Interviewer: The target is pyruvate kinase from Bacteroidota, represented by this sequence: MRQLKVGDKLYNTKQEGFNDFVRYSFSEVVRLTKTLAVLRNGVKLINQPRISYITEDIGYSVNRQKGVHWHLVSLEAIRKAQIENEKIAAYEWFENKKFSLQEKQWIYKQFKKMSEGEQ

The starting design is a 69-residue minibinder: MSEYEETADRYKKRLKEADDNGDGDGFLSVTWELGRFLNEAEAKGKDSEAMHRLYKWVEEKWEKYQEEQ

Where do they meet?

Designer: All structures and outcomes here are computed, not measured. The binder's second and third helices lie against a target helix bearing Leu75, Glu76, Ile78, Arg79, Gln82, Ile83 and Glu86. The site extends onto neighbouring strands and loops, including target Arg2, Lys5, Asp8, Lys9, Phe26, Leu72 and Val73. Each mutant is built on, and compared with, the best design so far: the baseline.

Interviewer: Is changing the binder's Leu38 to Met bad news for binding?

Designer: Yes, predicted binding is far worse. Leu38, in the second helix, rests against target Arg79, whereas the mutant cannot be placed reliably on the target. Methionine is also hydrophobic, so its greater length and flexibility may be the difficulty. The baseline stays.

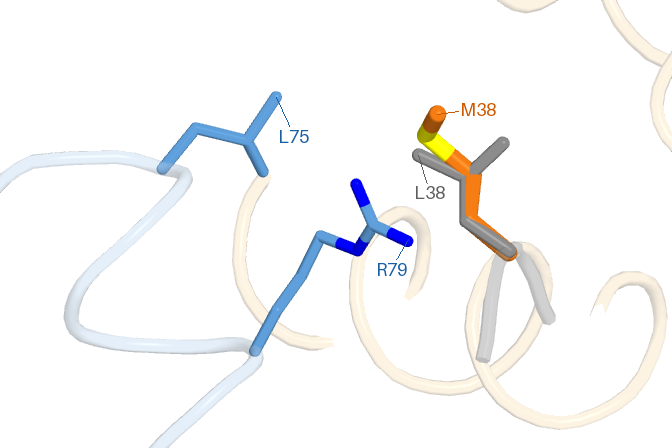
Leu38 to Met near target Leu75 and Arg79, with the old side chain gray, the new one orange and target residues blue. Each close-up shows one of several predicted models, with close polar atoms joined by dashes; the text counts only contacts that most of the models share.

Interviewer: Do Gly24 to Arg, Leu28 to Tyr and Leu34 to Phe make the binder stickier?

Designer: Yes, it is predicted to be stickier, and this becomes the baseline. All three sit in the second helix. Tyr28 keeps leucine's contact with target Lys9, and its larger ring also reaches target Val73. Neither Arg24 nor Phe34 has a steady partner. Elsewhere, binder Glu68 gains a backbone hydrogen bond to target Lys5, while binder Asn39 loses its bond to target Gln82. No single replacement can take the credit.

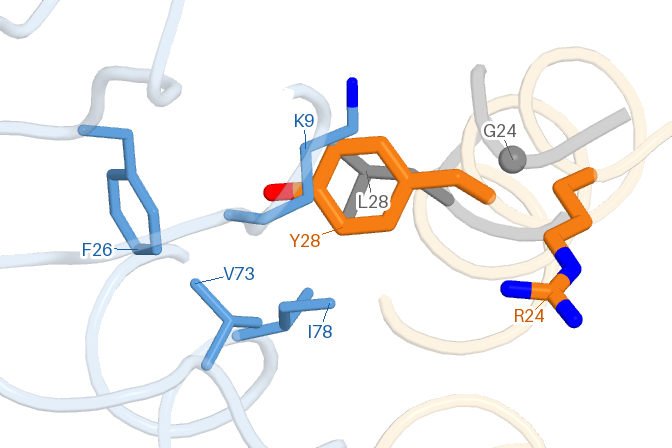
Leu28 to Tyr and Gly24 to Arg, with target Lys9, Phe26, Val73 and Ile78.

Interviewer: Glu42 to Trp: keep or toss?

Designer: Toss; modelled binding worsens sharply. Glu42, in the second helix, forms a salt bridge with target Arg79. Tryptophan swaps that negative charge for a bulky ring, which may explain why no convincing complex emerges.

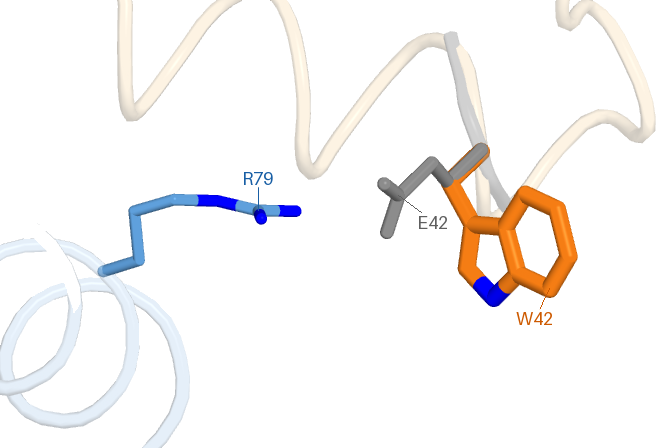
Glu42 to Trp beside target Arg79, with the mutant laid onto the baseline's pose.

Interviewer: Is Asp25 to Tyr bad news?

Designer: Yes, very bad news for predicted binding. Asp25, in the second helix, pairs with the positive charge of target Lys9. Neutral tyrosine cannot make that salt bridge, a plausible reason the binder's placement becomes uncertain. Asp25 stays.

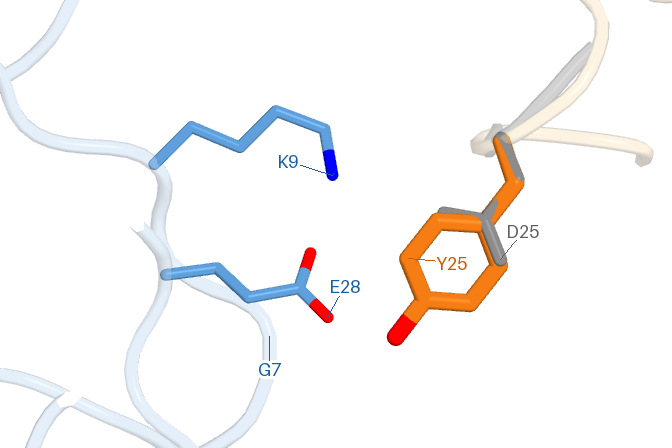
Asp25 to Tyr, with target Gly7, Lys9 and Glu28.

Interviewer: Does Leu38 to Glu make it stickier?

Designer: Yes, stickier in the prediction, so Glu38 joins the baseline. Like leucine, it lies against target Arg79. Binder Tyr55 gains a hydrogen bond to that arginine, while binder Thr31 loses its packing against target Leu75. A negative charge may suit the arginine, but Glu38 shows no salt bridge, so the benefit could be indirect.

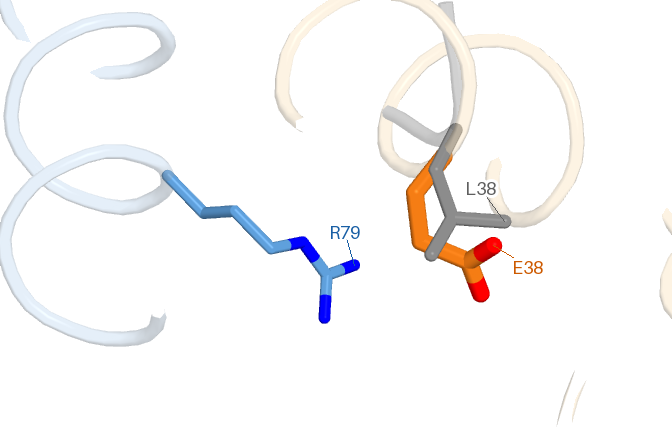
Leu38 to Glu beside target Arg79.

Interviewer: Arg24 to Met, Arg36 to Met and Asn39 to Ser: keep or toss?

Designer: Toss; computed binding is far worse, with no dependable bound arrangement. Along the baseline's second helix, Arg24 now forms a salt bridge with target Asp8, Arg36 contacts target Gln82, and Asn39 hydrogen-bonds to target Arg79 while touching Ile83. The methionines remove charges and serine shortens the reach, and any of these losses could matter.

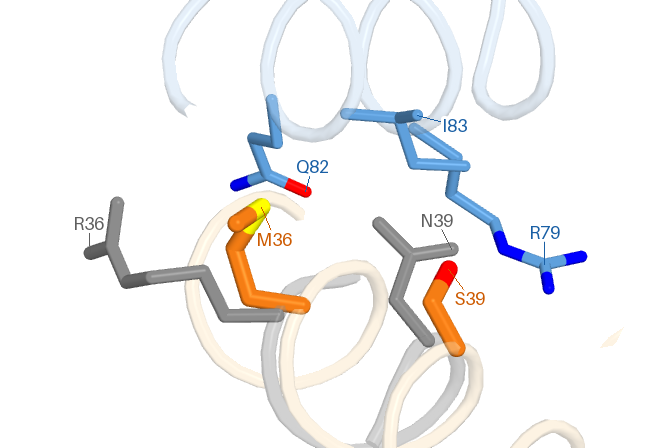
Asn39 to Ser and Arg36 to Met, overlaid on the baseline's pose, with target Arg79, Gln82 and Ile83.

Interviewer: Are Trp32 to Tyr, Gly35 to Leu and Gln66 to Ile bad news?

Designer: Yes, predicted binding falls steeply, and the baseline stands. In the second helix, Trp32 covers target Phe26, Ile78 and Gln82, while Gly35 just grazes the target helix. Gln66, in the third, hydrogen-bonds to the backbone of target Val73, which isoleucine's side chain cannot do. Lost ring surface or crowding could also contribute, but the mutant gives no trustworthy structure to inspect.

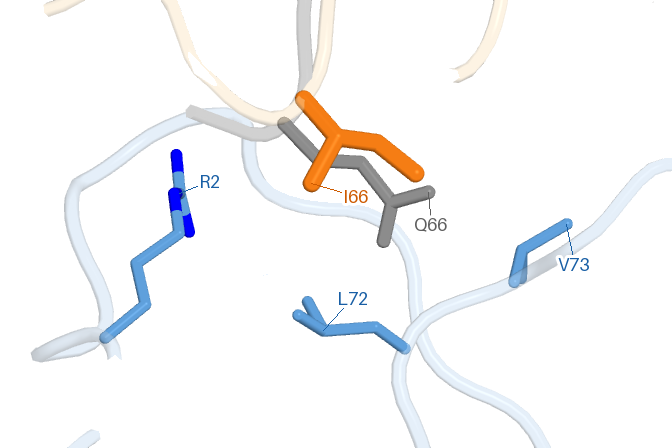
Gln66 to Ile, with target Arg2, Leu72 and Val73.

Interviewer: Do Arg36 to Lys, Glu38 to Leu and Ala50 to Ser make it stickier?

Designer: No, it is modelled as less sticky, so none is kept. Lys36 retains the backbone hydrogen bond to target Gln82 but loses arginine's packing there. Leu38 reverses a favourable replacement, and the bond from binder Tyr55 to target Arg79 disappears. Position 50, in the third helix, has no lasting target contact either way.

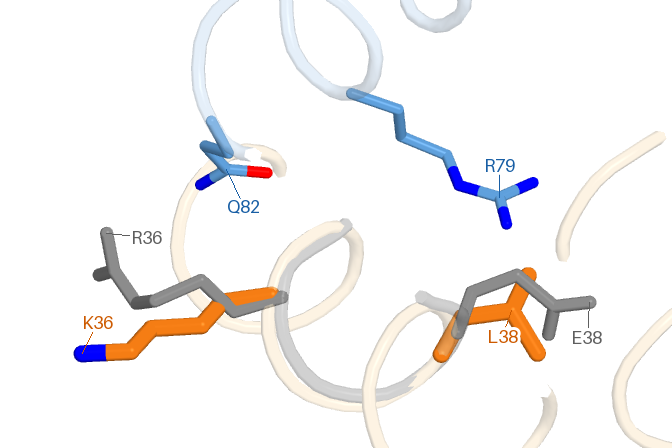
Arg36 to Lys and Glu38 to Leu, with target Arg79 and Gln82.

Interviewer: Trp32 to Phe, Gly35 to Leu and Gln66 to Glu: keep or toss?

Designer: Toss; expected binding is much worse. Leu35 gains contact with target Leu75, Ile78 and Arg79, but the smaller Phe32 no longer reaches target Phe26, and Glu66 loses the bonds to target Arg2 and Val73. Binder Asp25 and Tyr28 both release target Lys9. Extra packing in the middle apparently cannot offset the losses around it.

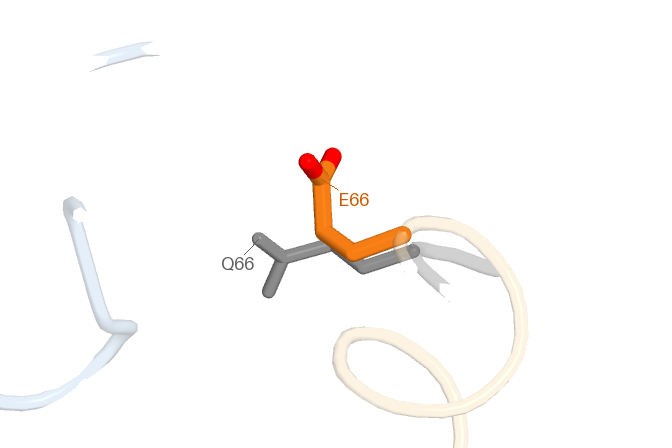
Gln66 to Glu, with the baseline laid onto the mutant's pose and no target residue near enough to draw.

Interviewer: Are Tyr28 to Asp, Gln66 to Val and Gln69 to Trp bad news?

Designer: Yes, the prediction is far worse, with no clear docking position, so all are dropped. Asp28 removes the ring lying against target Lys9 and Val73, and Val66 lacks the amide that bonds to the target backbone. Gln69, at the binder's tail, only brushes target Lys5 in the baseline. Their effects cannot be separated here.

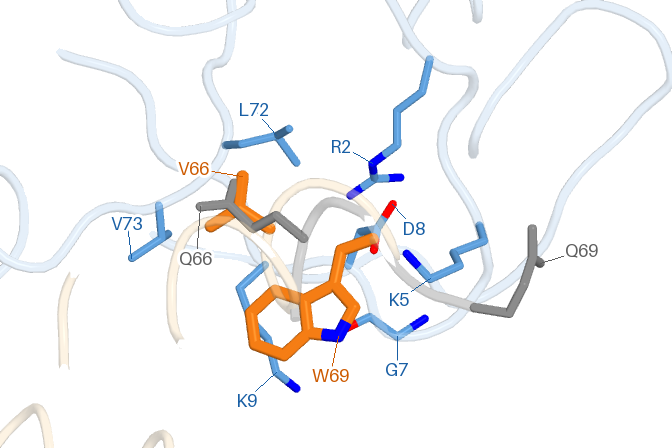
Gln66 to Val and Gln69 to Trp, overlaid on the baseline's pose, with target residues including Arg2, Lys5, Leu72 and Val73.

Interviewer: Does Tyr55 to Trp make it stickier?

Designer: No, less sticky as computed, and Tyr55 stays. From the third helix, either ring rests on target Leu75 and Arg79, but tryptophan loses the hydrogen bond to Arg79. That suggests tyrosine's hydroxyl is worth more here than a larger ring.

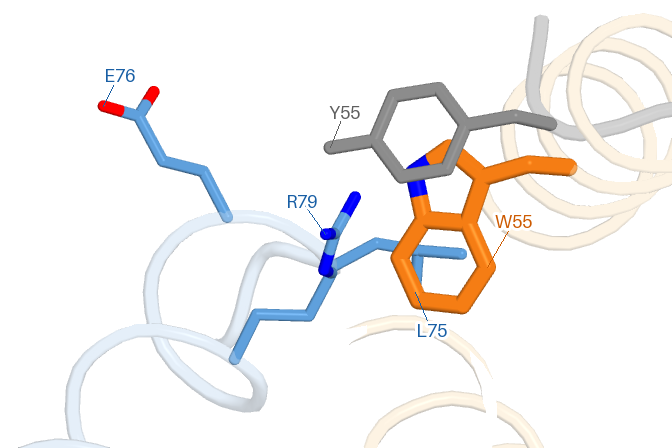
Tyr55 to Trp, with target Leu75, Glu76 and Arg79.

Interviewer: Arg24 to Lys, Glu59 to Lys and Glu68 to Asn: keep or toss?

Designer: Toss; predicted binding worsens greatly, leaving no reliable complex. In the baseline's third helix, Glu59 leans on target Leu75 and Glu68 makes a backbone hydrogen bond to target Lys5. Lys24 conserves charge, but the other two make the binder more positive, which may suit this lysine- and arginine-rich site poorly.

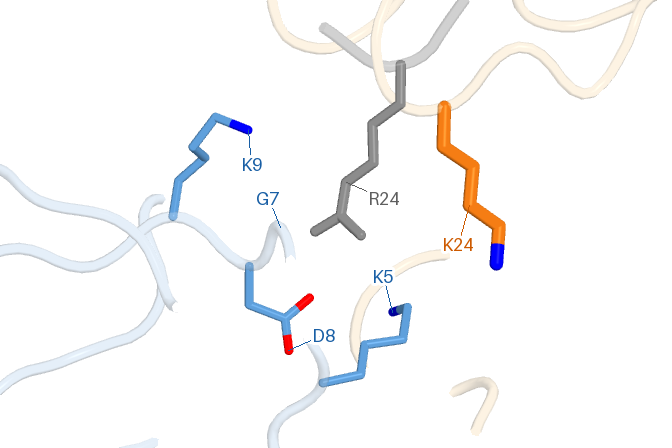
Arg24 to Lys, with target Lys5, Gly7, Asp8 and Lys9.

Interviewer: Is Arg36 to Asn bad news?

Designer: Yes, modelled binding is far weaker, so Arg36 remains. The backbone hydrogen bond to target Gln82 survives, but the shorter side chain no longer lies against that residue. Binder Tyr55 also loses its bond to target Arg79. Reach seems important, although these modest changes only partly explain so large a drop.

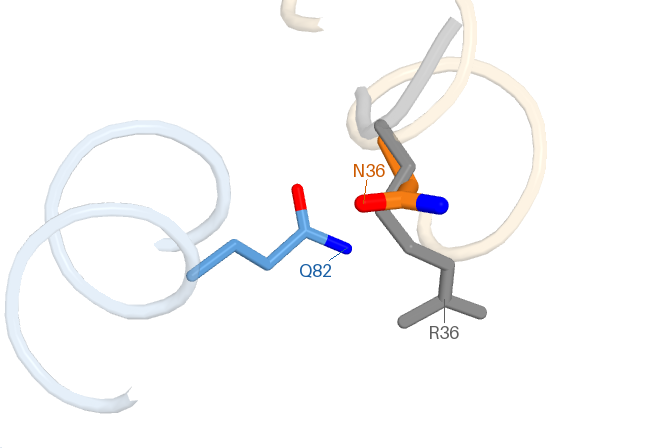
Arg36 to Asn beside target Gln82.

Interviewer: Does Arg24 to Lys alone make it stickier?

Designer: No, about equally sticky in the prediction, and the baseline keeps Arg24. Both side chains form a salt bridge with target Asp8 and sit near the like charge of target Lys5. This points to Lys59, Asn68 or the combination as the trouble in the earlier triple mutant.

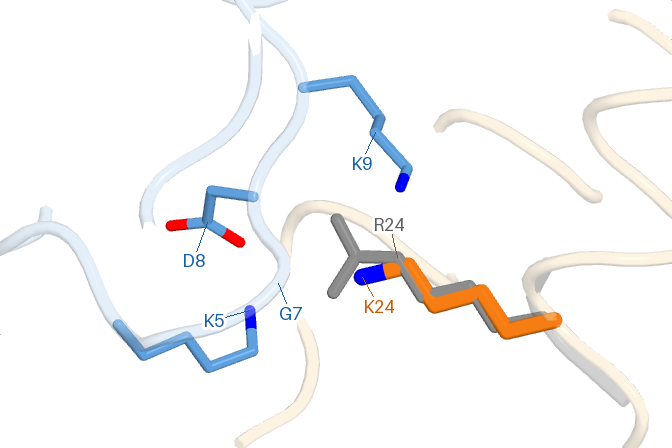
Arg24 to Lys near target Lys5, Gly7, Asp8 and Lys9.

Interviewer: Arg36 to Lys, Glu38 to Leu and Tyr55 to Phe: keep or toss?

Designer: Toss; computed binding is far worse. Lys36 again loses packing against target Gln82, and Leu38 still touches target Arg79. Phe55 keeps the ring contacts but cannot hydrogen-bond to that arginine. The earlier mutant with Lys36 and Leu38 suffers less, which suggests the hydroxyl matters, though that one also carries Ser50.

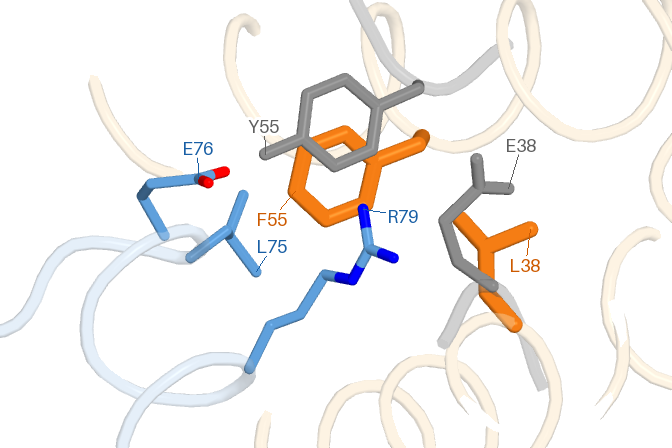
Tyr55 to Phe and Glu38 to Leu, with target Leu75, Glu76 and Arg79.

Interviewer: Are Thr31 to Val, Gly35 to Ala and Glu38 to Arg bad news?

Designer: No, they are good news for predicted binding, and this becomes the baseline. Ala35 sets a methyl group against target Ile78 and Arg79, and alanine generally favours helices more than glycine does. Val31, like threonine, only skims target Leu75 and Ile78, while Arg38 hardly meets target Arg79. Binder Phe34 now reaches target Leu75, and binder Tyr55 shifts its hydrogen bond to target Glu76. The gain belongs to the set, but position 38 evidently need not be negative.

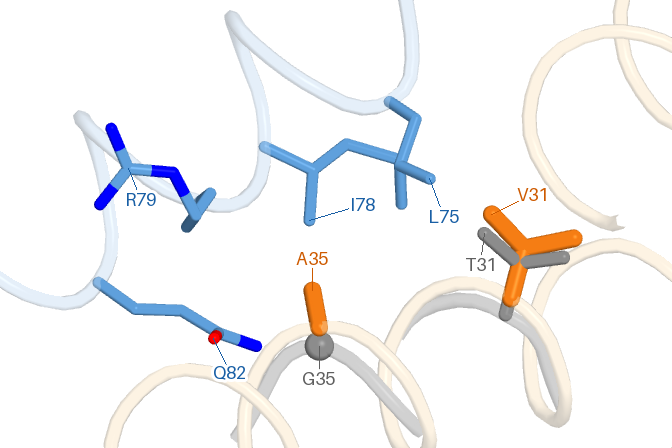
Gly35 to Ala and Thr31 to Val, with target Leu75, Ile78, Arg79 and Gln82.

Interviewer: Do Val31 to Thr, Ala35 to Leu and Arg36 to Asn make it stickier?

Designer: No, it is expected to be less sticky, and the baseline holds. Thr31 and Leu35 both gain packing against target Leu75, but Asn36 loses the salt bridge that Arg36 makes with target Glu86 in this baseline. Binder Asn39 also loses part of its hold on target Arg79. Leucine may crowd its neighbours, though Asn36, harmful alone earlier, could account for the decline.

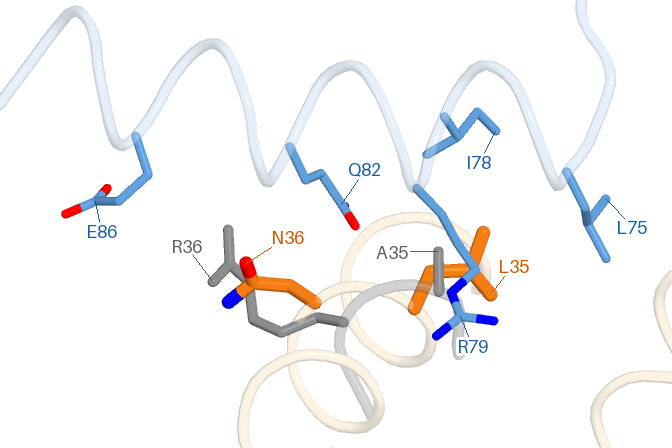
Ala35 to Leu and Arg36 to Asn, with target Leu75, Ile78, Arg79, Gln82 and Glu86.

Interviewer: Tyr28 to Asp alone: keep or toss?

Designer: Toss; predicted binding drops a long way. Asp28 trades the ring's packing against target Lys9 for a salt bridge, but binder Asp25 loses its own bridge to that lysine. The binder seems to give up a broad contact merely to relocate a charge pair.

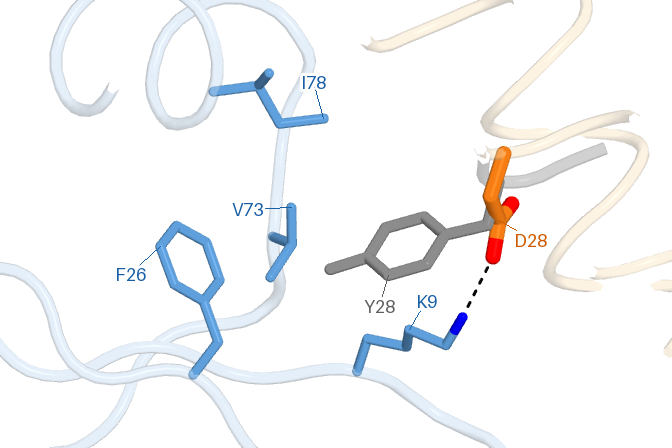
Tyr28 to Asp, with target Lys9, Phe26, Val73 and Ile78.

Interviewer: Are Asn39 to Met, Gln66 to Lys and Glu67 to Gln bad news?

Designer: Yes, modelled binding is far worse, no credible placement emerges, and none is kept. Methionine cannot reproduce Asn39's hydrogen bonds to target Arg79 and Gln82. Lys66 replaces the amide that bonds to target Val73 with a positive charge near target Arg2 and Lys5, which neighbouring binder Glu67 only lightly touches. Lost bonds and repulsion are both plausible causes.

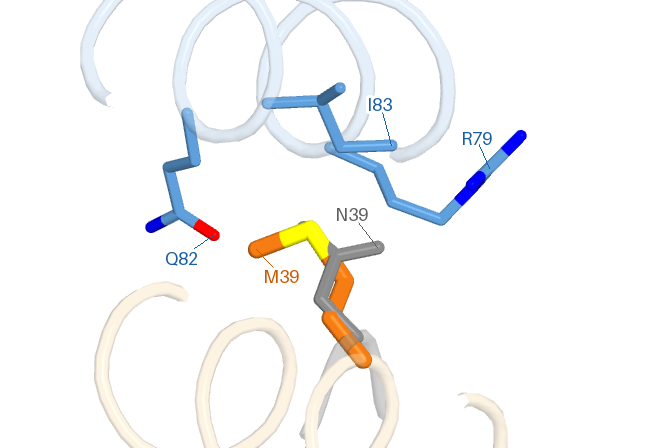
Asn39 to Met, overlaid on the baseline's pose, with target Arg79, Gln82 and Ile83.

Interviewer: Which design ranks highest overall?

Designer: The one that differs from the start by Gly24 to Arg, Leu28 to Tyr, Thr31 to Val, Leu34 to Phe, Gly35 to Ala and Leu38 to Arg. It is predicted to bind far better than the start, with a confidently modelled interface.

Its sequence is: MSEYEETADRYKKRLKEADDNGDRDGFYSVVWEFARFRNEAEAKGKDSEAMHRLYKWVEEKWEKYQEEQ

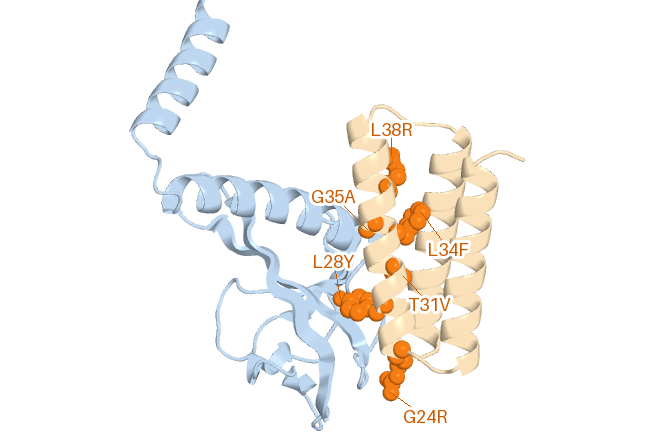
The final complex, with the target pale blue, the binder pale orange and side chains that differ from the start as orange spheres.

Interviewer: What does this target want from a binder?

Designer: The predictions favour hydrophobic cover over target Leu75 and Ile78, bordered by well-placed polar groups. Binder Trp32, Phe34, Ala35, Tyr55 and Val58 supply much of that cover. Single replacements support acidic Asp25 and aromatic Tyr28 against target Lys9, acidic Glu42 against target Arg79, and the long Arg36 beside target Gln82 and Glu86. Binder position 55 seems to want both tyrosine's ring and its hydroxyl.

The predictions also favour keeping the binder's large Trp32 ring, small Ala35 and hydrogen-bonding amides at Asn39 and Gln66, though that evidence comes from combined replacements. Position 24 accepts arginine or lysine. Position 38 carries either charge in improved mutants, yet methionine fares badly there.

They argue against trading the binder's Tyr28 for an acid, shortening Arg36 to asparagine, or replacing the salt-bridging acids with aromatic rings. Less certainly, they also disfavour leucine at position 35 and added positive charge along the third helix.